A cysteine set in a β-strand was the most distinctive residue of this site on bacterial deoxyribonuclease IV, a DNA repair enzyme. Beside the strand lay a helix and a loop bearing leucines and isoleucines among charged residues.

Target sequence: MSGKGSEVGGRFEELRQIIDRIELNDKIGVCLDTCHVHDAGYDIVNDLDGVLSEFDSVIGLDRLKAIHLNDSKNPFSSRKDRHEKIGQGSLGLDTFIRIINHPKLRKLPFFLETPNELEGYGEEIKLLREAYAV

Starting minibinder, 75 residues: MLKILIKIDTKGKEIEMGRIDFKTEKEKKEFIDEAIDKINSEIRKFESSKAKKMRITLILKLGGLSLVFELEKNQ

Here is the predicted structure of the unmutated complex.
């Protein structure tokens, strides 16, 4: 139920209220982390368009400057250090493919913070580049 | 568990404040009010300083969102 964010401001609305109270807020950008957003109860796996519509309505997609692509080991107990390798967590590879190809997101910078050595990052980059349309 | 973490980095000097648990909405609001006051104070210091870049990162546990606030002075 979307009312899960009833913990008042633990969602996009809380961030917007904070932005509105910061001086020079026209320069504030927001980064979206896929693991953290999923852990917070935004269903990017099954309703990415709905999550983006809510983000746009509350914060504004024009503030979205980057996306951190991280799979998740456990969305409800995670610290942001509990990232998982792409495709090996609860988000799954198809979610990331939909994100990087989404018309409203595809031109943004995407960053990996997955638990990898250089070789693992190379494999994830190749996988995502091969799936990137156009 | 509610967690709010704020990192303020000006010219490689990092200021960090965070609170892991809030028992009431009042405690959360008070921490957020203090954090915003600190952020605005640091913005004013940045504007009057020689520093070229300032970055603020705000992490909200329930939201899982990072606010990246980057200010740069014109050269």
């Amino acid at each position: 139920m979307s009312g899960k964010g009833s913990e008042v401001g633990g969602r996009f609305e809380e961030l917007r209220q904070i932005i509105d109270r910061i001086e020079l807020n026209d320069k504030i950008g927001v980064c979206l982390d896929t693991c953290h957003v999923h852990d917070a109860g935004y269903d990017i796996v099954n309703d990415l368009d709905g999550v983006l519509s809510e983000f746009d309505s509350v914060i504004g997609l024009d503030r979205l400057k980057a996306i951190h692509l991280n799979d998740s080991k456990n969305p409800f107990s995670s610290r942001k250090d509990r990232h998982e390798k792409i495709g090996q967590g609860s988000l799954g590879l198809d979610t990331f493919i939909r994100i990087i190809n989404h018309p409203k997101l595809r031109k943004l910078p995407f960053f990996l913070e997955t638990p990898n050595e250089l070789e693992g990052y190379g494999e994830e980059i190749k996988l995502l580049r091969e799936a990137y349309a156009v | 568990m509610l967690k709010i973490l704020i990192k303020i980095d000006t010219k490689g000097k990092e200021i960090e404040m965070g609170r892991i648990d809030f028992k009431t909405e009042k405690e959360k609001k008070e921490f957020i009010d203090e954090a915003i006051d600190k952020i605005n104070s640091e913005i004013r210091k940045f504007e009057s300083s020689k520093a070229k870049k300032m970055r603020i990162t705000l992490i909200l546990k329930l939201g899982g969102l990072s606010l990246v606030f980057e200010l740069e002075k014109n050269q």

All structures and all shifts in binding described here were computed predictions, and none was checked by experiment.

In the starting model, the binder's fourth strand paired with the target's strand, with backbone hydrogen bonds from binder S66 and V68 to target C31 and G29. The binder's L65, L67 and F69 faced hydrophobic surface, and its helix ran across target I18, R21, I22, E23 and L24. Each candidate was made by changing the incumbent, the best binder up to that point.

## Candidate 1

Together, I32H and I43M amounted to a large predicted loss for binding. In the binder's helix, I32 had rested against target I18, and I43 against target L24. The new sequence could not be placed reliably on the target, leaving no contacts to compare. A polar histidine may have suited the hydrophobic surface poorly, but neither change was tested alone.

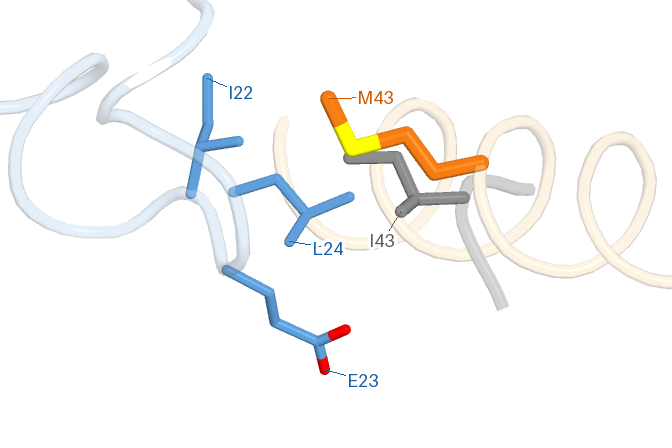
I43M near target I22, E23 and L24, with the old side chain in gray, the new one in orange and target residues in blue. The close-ups each come from a single predicted structure, whose polar contacts are dashed; a bond that most other predictions lack is treated as absent in the text.

## Candidate 2

The predicted outcome for K3L, D37S, L65N and F69L, set against the incumbent, was a gain. Binder L65 had lain against target F12, L15 and V37. In a shifted pose, the asparagine met target L32 and H36 and hydrogen-bonded to the backbone of target G9 and D33, which a leucine side chain cannot do. Binder L69 kept the phenylalanine's contact with target I28 and exchanged target I22 for K27.

Binder positions 3 and 37 made no lasting contact, so the strand changes were the likelier cause, though unproven. All four were carried forward.

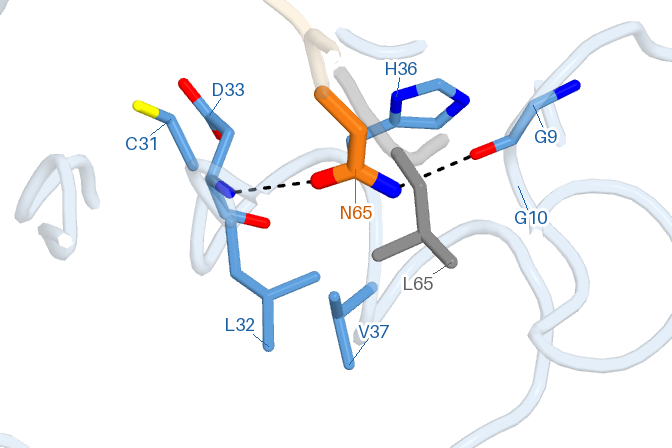
L65N with target G9, L32, D33, H36 and V37.

## Candidate 3

Compared with the incumbent, the binder carrying E25D, K28R, D33V and L69V showed a large loss of predicted affinity. Binder R28 formed a salt bridge with target E14 but approached the like charge of target R11. Binder V33 gave up a salt bridge to target R21, V69 no longer reached target K27, and D25 lost a faint touch on target S6. The pose moved, and several costs may have added up.

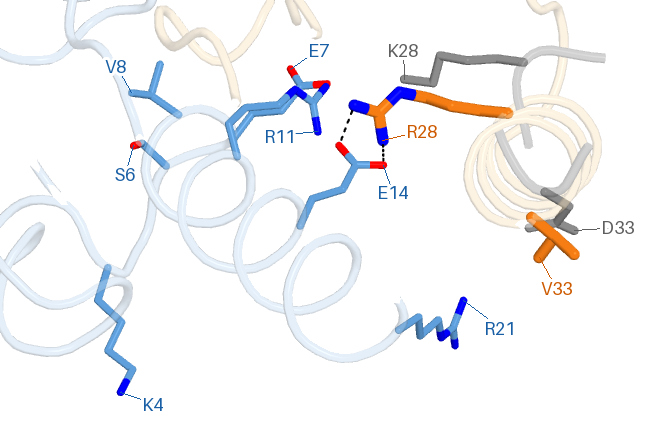
K28R and D33V with target E7, V8, R11, E14 and R21.

## Candidate 4

S66E and V68E counted as a loss for modelled binding. Both glutamates preserved the backbone bonds to target C31 and G29, although binder N65 lost its backbone bond to target H36. Side chains two apart on a strand point the same way, so placing two negative charges together may have been unfavorable.

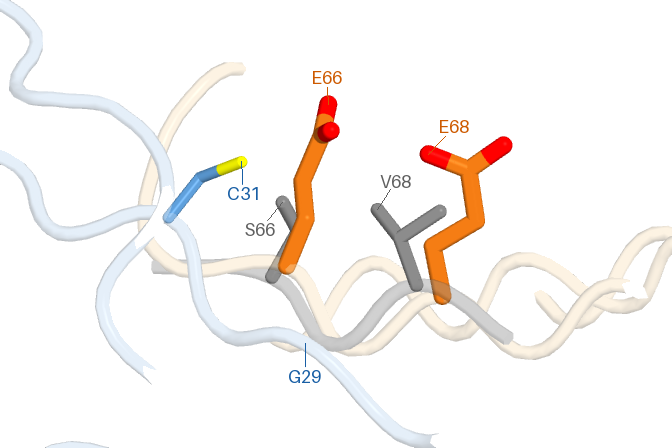
S66E and V68E beside target G29 and C31.

## Candidate 5

For I32H, R44D, L60M and S66Y, the computed binding outcome was a large loss. The old residues had supplied, respectively, contact with target I18, a salt bridge to target E23, contact with target V8 and G9, and pairing with target C31. No dependable pose emerged. Charge reversal opposite target E23 was one plausible cause, and I32H, now present in two such results, was another.

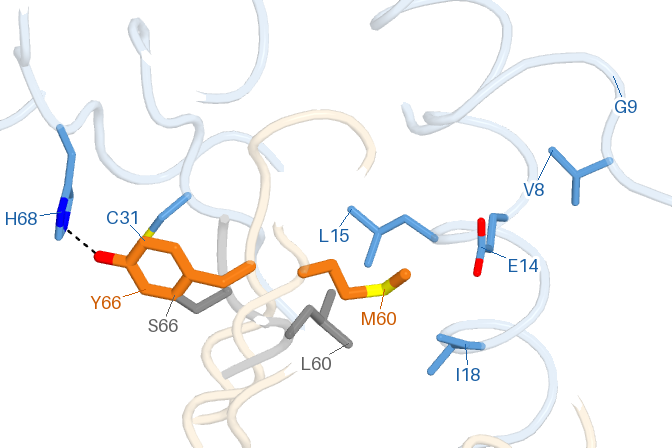
L60M and S66Y with target V8, G9, I18, C31 and H68.

## Candidate 6

With I36V and I39L, the binder showed lower predicted affinity than the incumbent. Binder L39 still touched target I22, while the shorter V36 kept target R21 but lost I18. Removing hydrophobic bulk from the middle of the helix face may have loosened the fit.

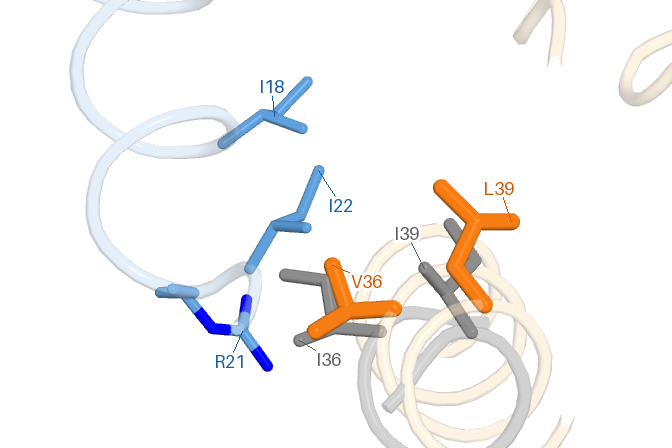
I36V and I39L opposite target I18, R21 and I22.

## Candidate 7

V68E and L69M were, by prediction, a non-event for binding. Binder E68 maintained its backbone bond to target G29 and leaned on C31. Binder M69 retained target K27 and I28 and added L24, suggesting that a flexible hydrophobic chain could stand in for leucine. The tolerance of V68E here hinted that candidate 4 had suffered from S66E or from the paired charges. The incumbent stayed.

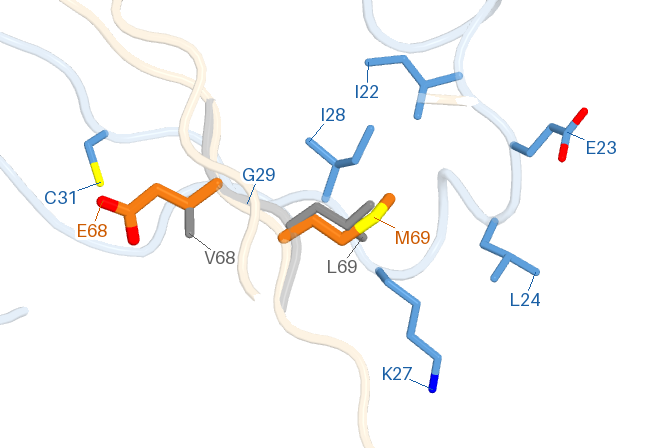
V68E and L69M with target L24, K27, I28, G29 and C31.

## Candidate 8

The modelled outcome for L3F, K11N, E47L and L69R, relative to the incumbent, was a loss. Binder positions 3 and 11 stayed off the interface, and L47 settled against target L24. Binder R69 added a salt bridge to target D26 and a hydrogen bond to the backbone of target L24. These richer contacts did not explain the result, although stripping water from arginine beside target I28 might have cost more than the bonds returned.

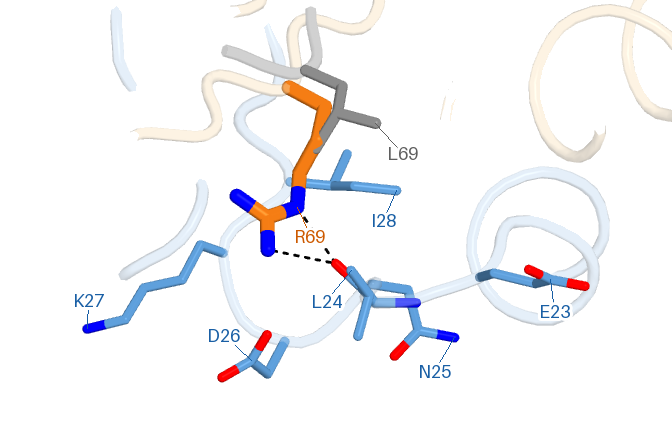
L69R near target L24, D26, K27 and I28.

## Candidate 9

Against the incumbent, the binder bearing I43R and V68S showed a steep fall in expected affinity. Binder R43 still met target L24 and replaced packing against target E23 with a salt bridge. Binder S68 kept its backbone bond, but neighboring L67 lost target I28. Either a charge on the hydrophobic helix face or serine's weaker preference for strands could have been responsible.

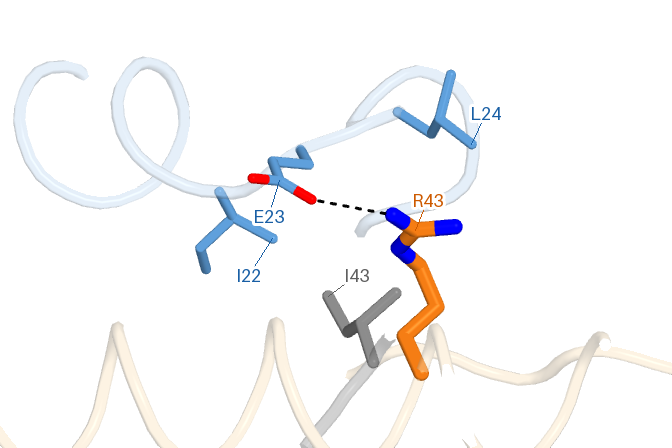
I43R opposite target I22, E23 and L24.

## Candidate 10

D33N and E47L represented a predicted gain for binding. Binder N33 held target R21 through a hydrogen bond in place of the salt bridge. Binder E47 had only grazed target L24, whereas leucine packed against it, a natural pairing of nonpolar side chains. Elsewhere, binder F22 and L62 replaced L2 and I4 against target V8. E47L had also appeared in the losing candidate 8, so it did not guarantee a gain. Both changes entered the incumbent.

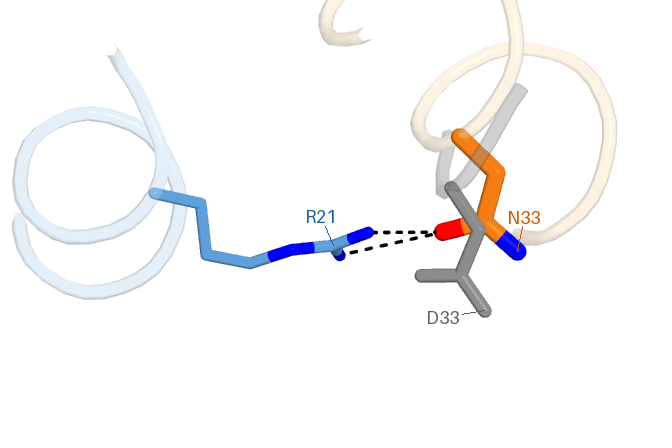
D33N beside target R21.

## Candidate 11

For L3F, N33D, S37K and L69R, the predicted result against the new incumbent was a large loss. Binder D33 recovered the salt bridge to target R21, R69 again paired with target D26, and F3 and K37 found no stable partner. Binder L62 lost target V8 and G9. Once more, extra salt bridges accompanied a poorer prediction, but L69R had come with L3F both times, so their effects could not be separated.

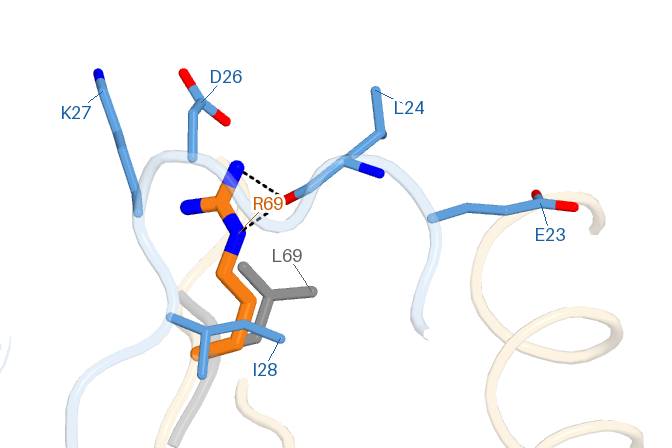
L69R with target E23, L24, D26, K27 and I28.

## Candidate 12

Relative to the incumbent, the binder with F22V and S66A showed a gain in computed affinity. Binder V22 gave up the phenylalanine's contacts with target S6 and V8, and A66 made the same backbone bond to target C31 as serine had. The contacts offered no explanation, though a small nonpolar group may have suited the cysteine's surroundings. Both changes were kept.

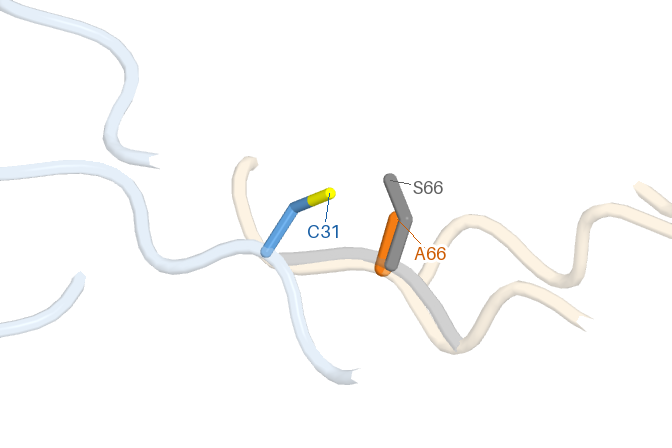
S66A beside target C31.

## Candidate 13

E25D, K28Y, L62Y and L67F added up to a large loss for predicted binding. Binder Y28 traded a salt bridge with target E14 for contact with V8, while D25 only brushed the target. Binder Y62 engaged target H36, and F67 added target L15 and V30 to the leucine's contacts. Three new aromatic rings may have been too bulky to fit without strain.

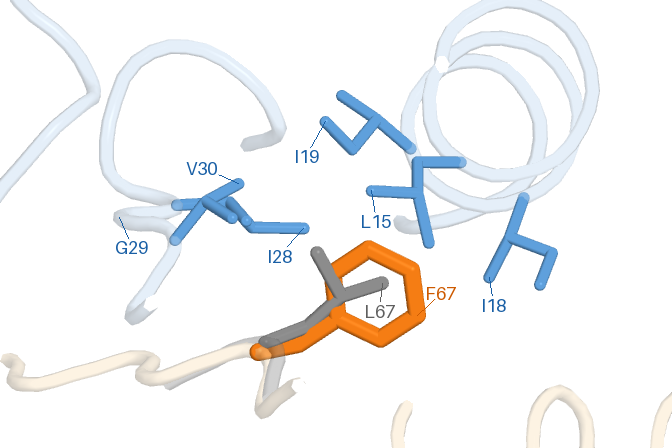
L67F among target L15, I18, I19, I28 and V30.

## Candidate 14

The computed binding outcome for I43V and V68I was a wash. Binder V43 still lay against target E23 and L24, and I68 stayed paired with target G29. Each change exchanged one β-branched hydrophobic residue for another, and these positions apparently tolerated a one-carbon difference. Neither was adopted.

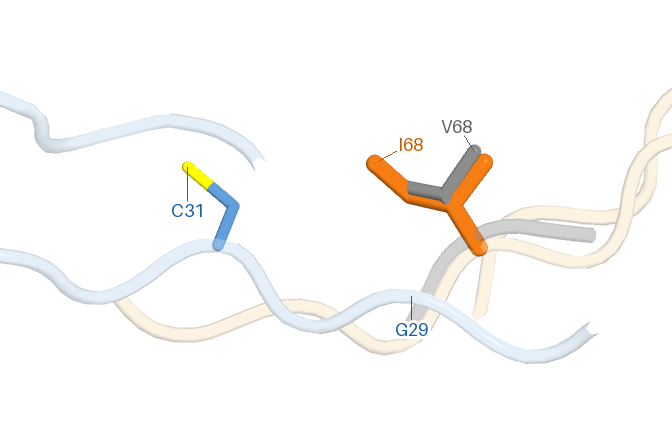
V68I beside target G29 and C31.

## Candidate 15

The binder carrying A66Y and L69P showed far lower predicted affinity than the incumbent. Binder A66 had paired with target C31, and L69 had covered target K27 and I28, but the candidate had no trustworthy pose. Proline lacks an amide hydrogen and tends to disrupt strands. Tyrosine at binder position 66 had now twice accompanied an uncertain pose, suggesting limited room there.

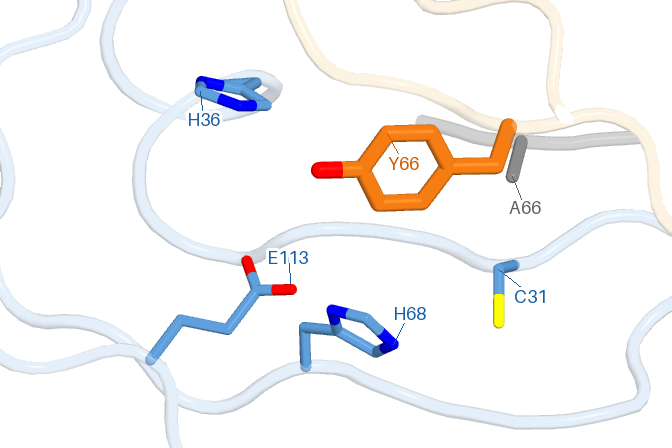
A66Y with target C31, H36, H68 and E113.

## Candidate 16

K28H and N65R came out as a modelled loss for binding. Binder H28 kept a hydrogen bond to target E14 but not the salt bridge. Binder R65 still touched target H36, yet bonded to the backbone of target G10 instead of D33 and left L32. The compact asparagine may have fitted this spot better than the long, charged arginine.

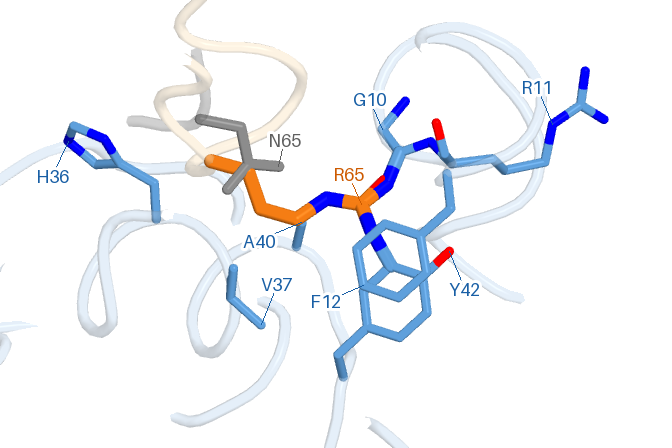
N65R near target G10, F12, H36 and V37, with the old binder superimposed on the new pose.

## Candidate 17

With the incumbent as reference, the predicted outcome for I36L and N40K was about even. Binder L36 kept target R21 and I22 but lost I18. Binder K40 surrendered the asparagine's hydrogen bonds to the backbone of target R21 and E23. Those contacts seemed dispensable here, so losing target I18 was probably not the whole explanation for candidate 6. The incumbent was retained.

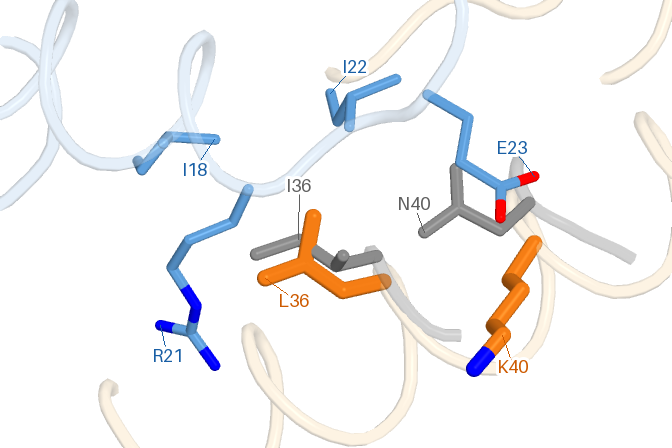
I36L and N40K opposite target I18, R21, I22 and E23.

## Candidate 18

Compared with the incumbent, the binder bearing E25D, N33D, N65A and L67V showed a large drop in modelled affinity. In a shifted pose, binder A65 lost the hydrogen bond to target D33 and the packing against H36, while V67 exchanged target I18 for L15. Binder D33 regained its salt bridge to target R21, and D25 had no steady partner. Shrinking two strand side chains plausibly left the interface underfilled.

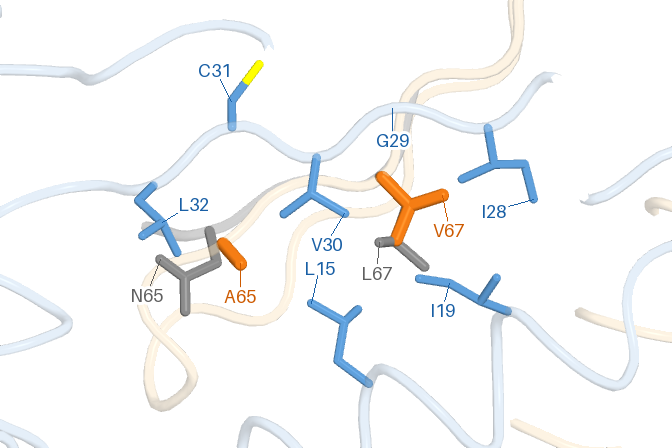
N65A and L67V with target L15, I19, I28, V30, C31 and L32.

## Candidate 19

E25R and I39L made little difference to predicted binding. Binder R25 removed a like-charge encounter with target E7 but scarcely touched it, perhaps because this edge was open to water. Binder L39 preserved contact with target I22, and its tolerance here pointed toward I36V as the likelier liability in candidate 6. Neither change was carried forward.

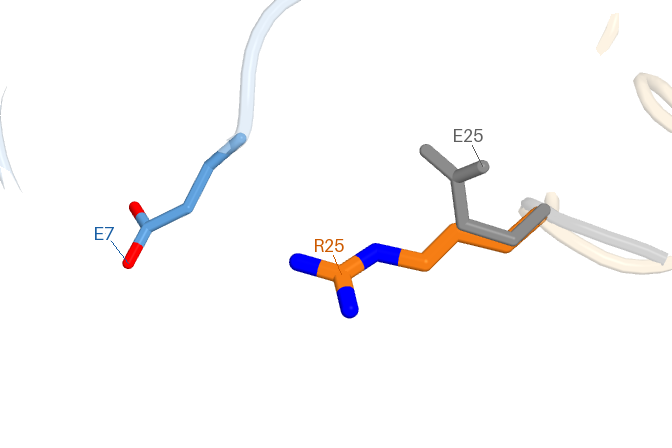
E25R near target E7.

## What the target wanted

Candidate 12 was the best design overall, with a confidently modelled interface and far better predicted binding than the start. It carried K3L, F22V, D33N, D37S, E47L, L65N, S66A and F69L.

Final sequence: MLLILIKIDTKGKEIEMGRIDVKTEKEKKEFINEAISKINSEIRKFLSSKAKKMRITLILKLGGNALVLELEKNQ

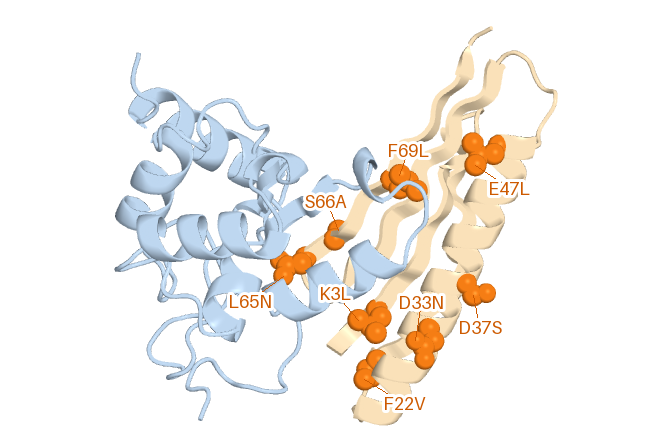
The final complex, with the target in pale blue, the binder in pale orange and side chains that differ from the start as orange spheres.

The predictions favored a binder strand paired through positions 66 and 68 with the backbone of target C31 and G29. Along it, they preferred asparagine at 65 to reach the backbone of target D33, a small residue at 66, and valine or isoleucine at 68, although glutamate was once tolerated there. Leucine at binder position 67 covered target I18, I19 and I28, and leucine or methionine at 69 covered target K27 and I28.

On the binder's helix, they favored aliphatic side chains at 32, 36, 39, 43 and 47, spanning target I18, I22 and L24, with isoleucine or leucine rather than valine at 36. Around these, binder K28, N33 and R44 gave polar partners to target E14, R21 and E23.

Because changes always came in groups, the warnings remained inferences. The predictions disfavored binders with histidine at 32, arginine at 43, 65 or 69, tyrosine or glutamate at 66, a larger or smaller residue at 67, or proline in the pairing strand. Overall, they favored intact strand pairing and moderately sized hydrophobic side chains over added bulk or additional salt bridges.